The target is an archaeal Lrp/AsnC family transcriptional regulator.

Target sequence: MRLMDTIDLDIMKAIETVSPKRSISPVKVNEVLKLDEVELGDRLLKLRKSGHVDILINDYPSSLTLPNAISKVFVTELGRKTLKEKG

Starting binder: SLSIDELIALINEIIPILQKQAAILEKMNAAGDRDKAIRSSIDNSLDDISKQMNAIEAEAKKHKDIAARKRFEKAQSKLEDHFNKVAVLLAQ

All structures here are computed, and the effects on binding are predictions that no experiment has tested.

What does N84D do to the binder, whose N84 on helix 3 lies against target S19 and hydrogen-bonds to it?

Computed binding goes up, making this mutant the current lead. D84 keeps both interactions, and binder V88 now rests on target P20. The added negative charge may suit a surface bearing K21, R22 and K28.

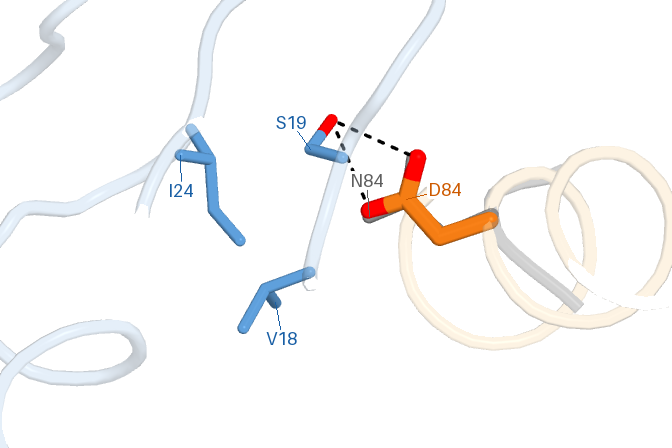
N84D beside target V18, S19 and I24, with the old side chain gray, the new one orange and target residues blue. Only one of the repeated predictions is pictured each time, with dashes for its possible hydrogen bonds; the text counts only contacts that most of the models share.

How do E73R, E80D and F83V fare together?

Binder E73 hydrogen-bonds to target N58 and S62 and touches L64, E80 forms salt bridges with target K28 and K72, and F83 lies against target K21 and R22. The mutant comes out far behind in the prediction, with no reliable placement on the target. Charge reversal, a shorter acid or loss of the ring could each contribute.

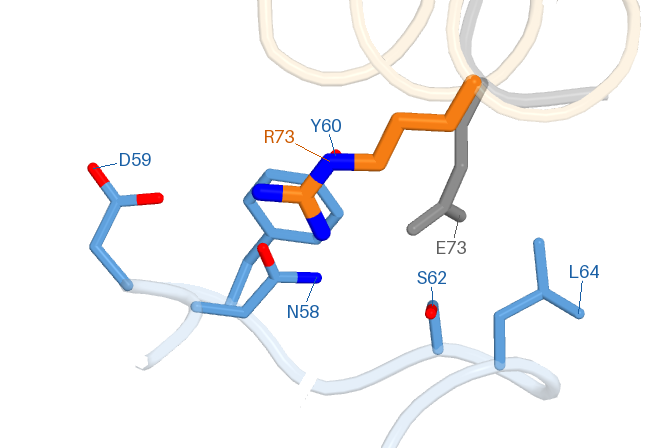
E73R overlaid on the earlier pose, with target N58, D59, Y60, S62 and L64.

What about D43E with E73N and E80Q?

Binder D43 pairs with target K21, E73 with N58 and S62, and E80 with K28 and K72. Computed binding drops sharply, and the complex is too uncertain to read contacts from. Neutralizing two acids may weaken attraction to this basic site.

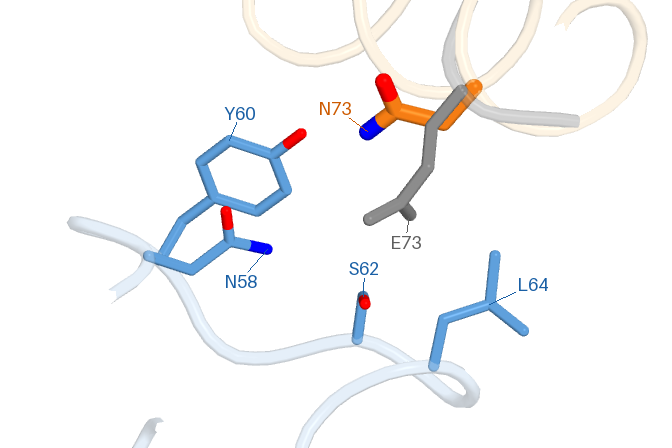
E73N superimposed on the earlier pose, near target N58, Y60, S62 and L64.

What follows from combining F83M and L90F?

Binder F83 covers target K21 and R22, while L90 only grazes K21. The pair is expected to reduce affinity greatly. No dependable binding arrangement emerges; flexible methionine may replace the flat ring poorly, or the added bulk at 90 may interfere.

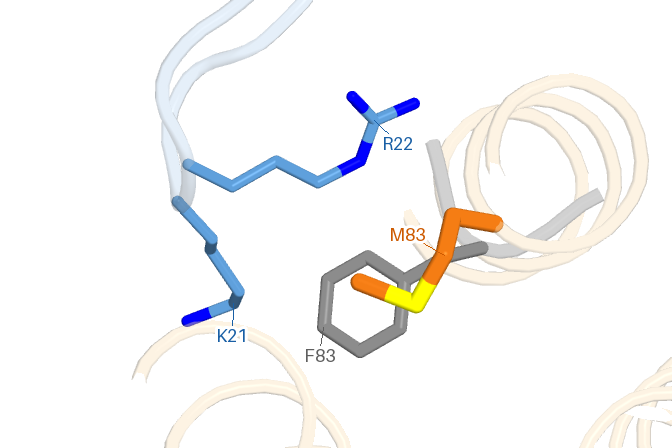
F83M with target K21 and R22.

What if the binder takes E73H and E80A?

E73 meets target N58, S62 and L64, and E80 bridges target K28 and K72. This mutant trails the current lead by a wide margin in the prediction, and its position on the target is unresolved. Losing both carboxylates is a plausible cause, though their effects cannot be separated.

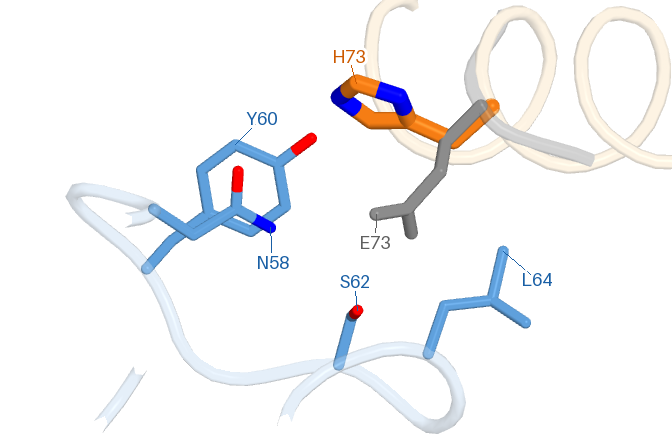
E73H placed on the earlier pose, alongside target N58, Y60, S62 and L64.

How do Q76F and L90V play out, given that binder Q76 only brushes target K72, and L90 target K21?

They are expected to enhance affinity, and both join N84D in the current lead. F76 lightly touches target R22 and K72, while V90 has no lasting contact. Such sparse contacts do not explain the gain.

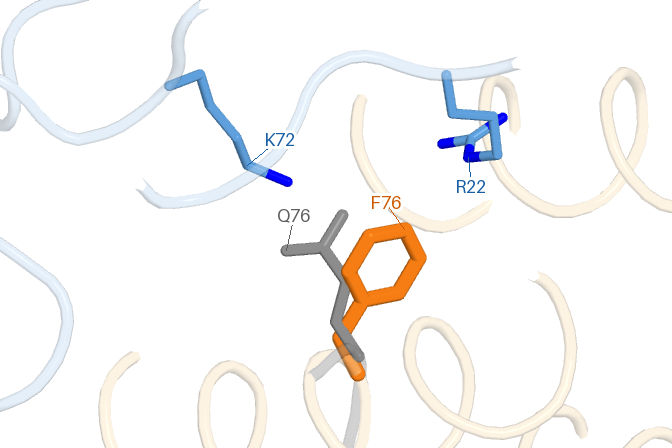
Q76F with target R22 and K72.

What happens with F76L and F83W?

Binder F76 skims target R22 and K72, and F83 sits against target K21 and R22. Computed binding goes down steeply. L76 makes no consistent contact. W83 keeps the same partners, but binder L46 and A87 lose target K21, and V88 loses target P20. The larger ring may push its neighbors off the loop, although F76L could share responsibility.

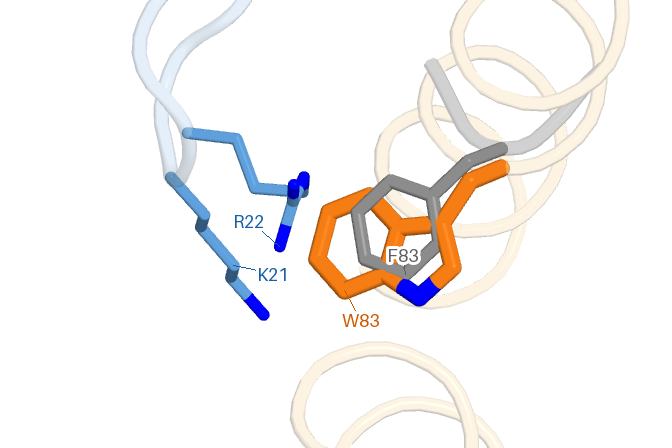
F83W next to target K21 and R22.

What is the effect of M53D, on helix 2, where the binder's methionine leans on target R22?

The prediction puts this mutant far behind. D53 hardly reaches R22, and a new salt bridge from binder D47 to target K21 does not compensate. A long nonpolar chain alongside the arginine seems more useful here than a short acid.

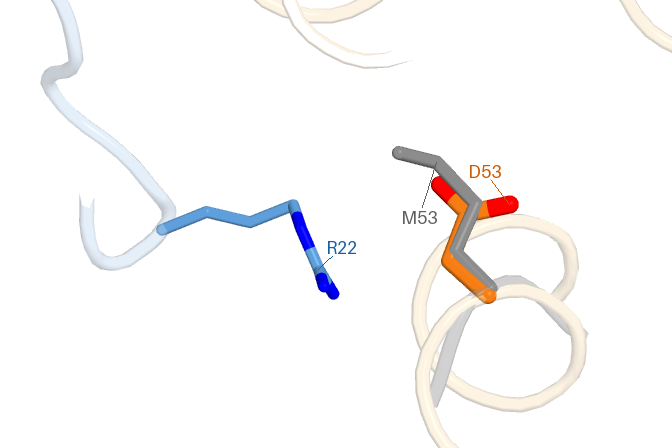
M53D beside target R22.

And L46R, which replaces a binder leucine nestled against target K21?

A large reduction in affinity is expected, and no trustworthy pose is found. Leucine probably covers the lysine's hydrocarbon stem, whereas arginine would bring like charges together.

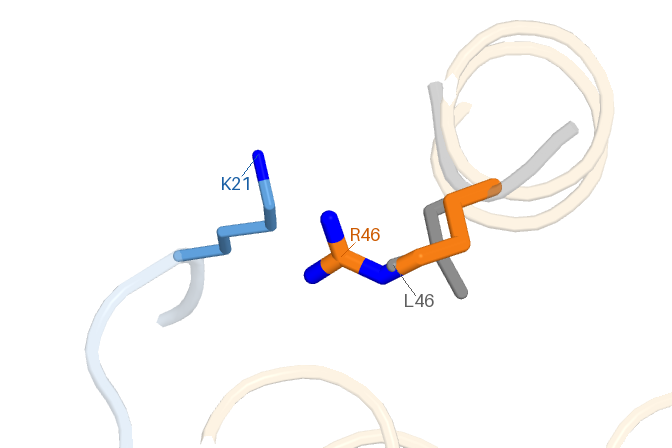
L46R overlaid on the earlier pose, with target K21.

Where do R69M and E80Q leave the binder?

R69 forms a salt bridge with target D59 and rests on Y60, while E80 pairs with target K28 and K72. Computed binding falls a long way. M69 only grazes Y60, and Q80 turns to hydrogen-bond with target S19 and R22, also lying against the latter. Binder K70 loses Y60, and E73 gains a hydrogen bond to it while leaving target L64. The new hydrogen bonds apparently cannot replace the lost salt bridges and packing.

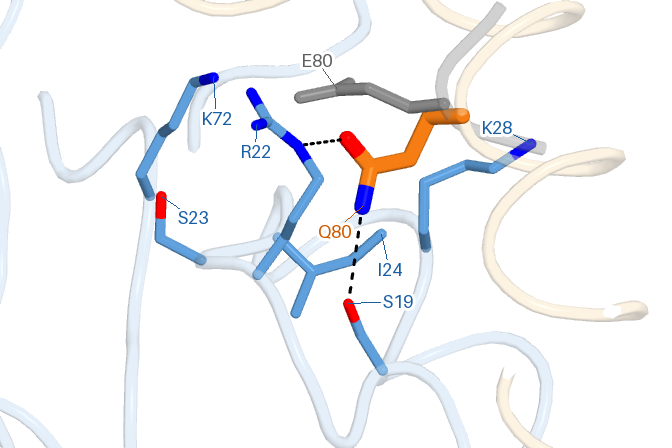
E80Q among target S19, R22, S23, I24, K28 and K72.

What does E80Q do alone, at the binder position linking target K28 and K72?

It comes out far behind the current lead in the prediction. The binder sits differently, with Q80 just brushing target L64 and K72. Since glutamine is about the size of glutamate, charge is probably what matters, and its loss may also have hurt the earlier mutants that neutralize E80.

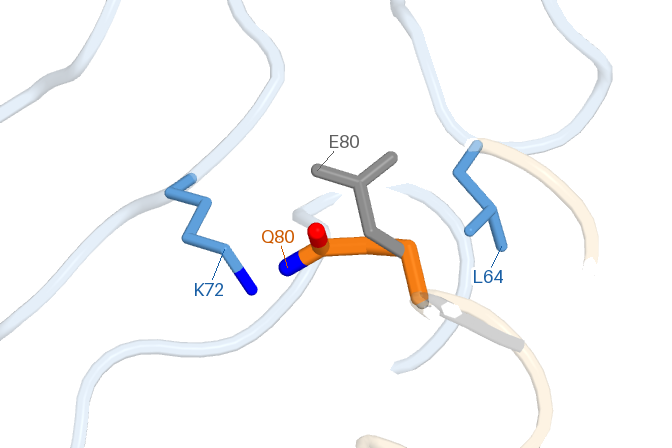
E80Q with target L64 and K72, the old binder superimposed on the new pose.

How does N54D with I66Y compare?

Binder N54 hydrogen-bonds to target R22, and I66 lies on target Y60. Computed binding goes down, so the current lead stays. D54 makes a salt bridge with R22 and Y66 still meets Y60, but binder R69 loses its bridge to target D59. The bulkier tyrosine may disturb that neighboring pair.

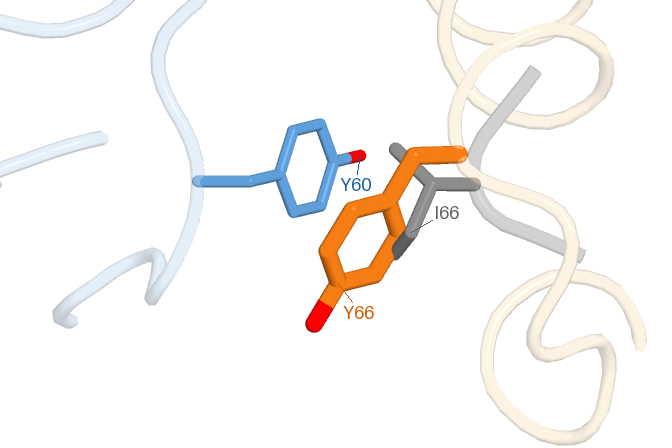
I66Y beside target Y60.

What about N54D alongside K20G and V88I?

Binder K20, on helix 1, has no regular target partner; N54 hydrogen-bonds to target R22, and V88 touches target P20. The mutant comes out ahead in the prediction, and all three changes enter the current lead. G20 remains uninvolved, D54 again forms a salt bridge with R22, and I88 stays on P20. Charge pairing or fuller coverage of the proline may help, but no change is tested alone, and N54D also appears in the preceding setback.

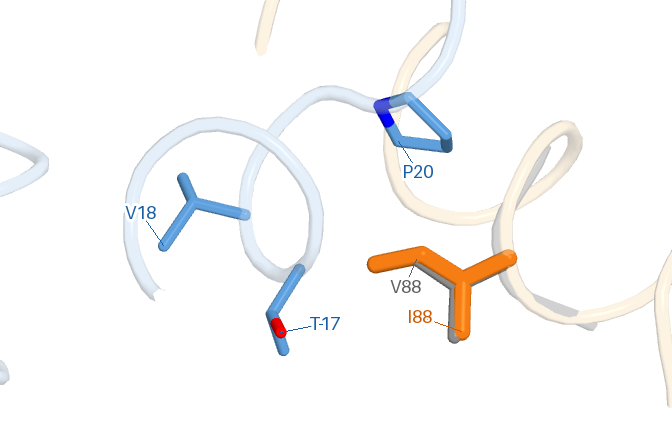
V88I with target T17, V18 and P20.

What comes of D54W, at the binder aspartate now paired with target R22?

It is expected to reduce affinity substantially. W54 finds no stable partner and the binder adopts another pose, suggesting that this spot suits a small polar residue better than a bulky ring.

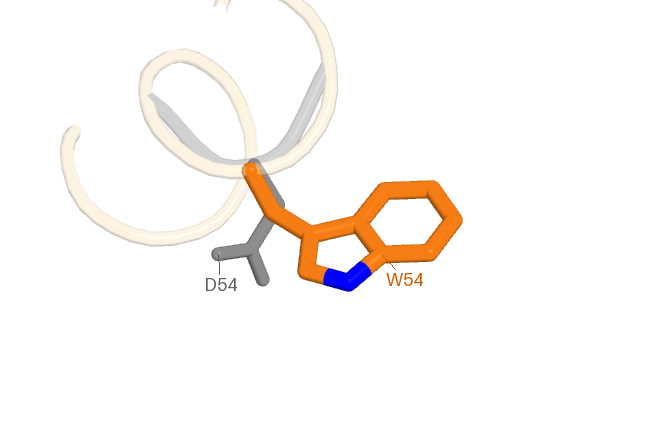
D54W with the old binder laid onto the new pose, and no target residue near enough to draw.

How does the binder respond to H82K and I88T?

H82 has no persistent target contact, while I88 rests on target P20. Computed binding declines, and neither change is kept. K82 likewise stays clear, and T88 only skims target T17 and P20. Weaker nonpolar contact with the proline is the likelier cause, though H82K may contribute.

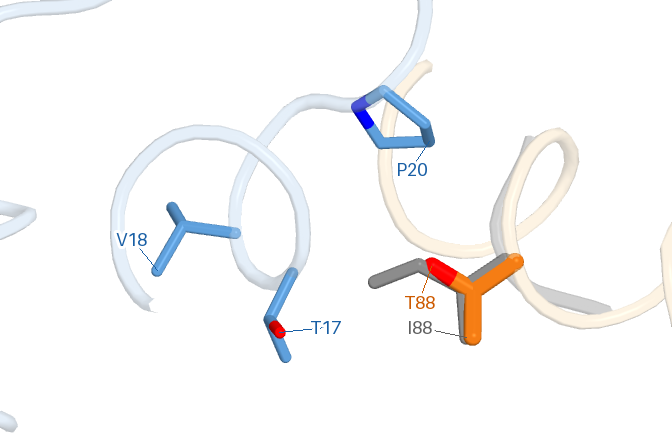
I88T near target T17, V18 and P20.

What do S50N and E73I do together?

Binder S50 makes hydrogen bonds with target R22, including through backbone, and E73 engages target N58, S62 and L64. The mutant lands far behind in the prediction. N50 preserves the bonding to R22, but I73 trades the glutamate's partners for target Y60, which binder I66 no longer touches. The missing hydrogen bonds at 73 probably matter, although S50N cannot be cleared.

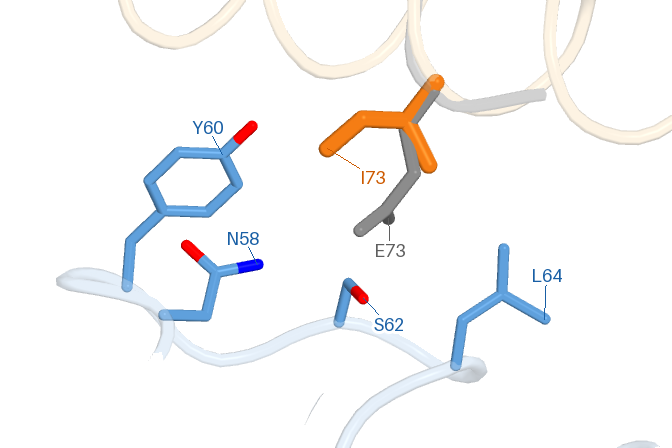
E73I with target N58, Y60, S62 and L64.

Which design is best overall?

It carries K20G, N54D, Q76F, N84D, V88I and L90V. Its computed binding is far above that of the starting binder, and its interface is modeled with confidence.

Final binder: SLSIDELIALINEIIPILQGQAAILEKMNAAGDRDKAIRSSIDNSLDDISKQMDAIEAEAKKHKDIAARKRFEKAFSKLEDHFDKVAILVAQ

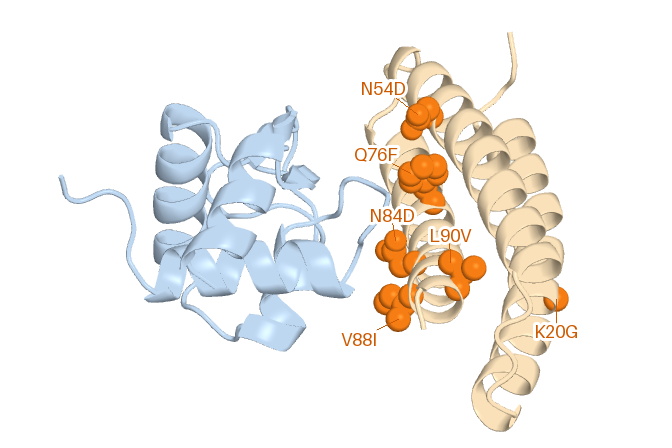
The whole final complex, with the target pale blue, the binder pale orange and side chains that differ from the start as orange spheres.

What does this target want from a binder?

The predictions favor acids facing its basic residues: binder D43 at target K21, D54 at R22, E57 at K72, D81 at K28, and E80 between K28 and K72, where even glutamine fares poorly. They also prefer aspartate to asparagine at binder position 84, beside target S19.

Along the target's P20, K21 and R22, they favor nonpolar cover from binder L46, M53, F83, A87 and I88, with hydrogen bonds from S50. On the target's stretch from N58 to L64, the preferred arrangement has binder E73 bonding to N58 and S62, R69 pairing with D59, and I66 and K70 against Y60.

The predictions argue most directly against neutralizing binder E80, putting arginine at 46 or aspartate at 53, and placing tryptophan at 54. Replacing E73 or F83, or making 88 polar, also looks unfavorable, though that evidence comes only from combined changes.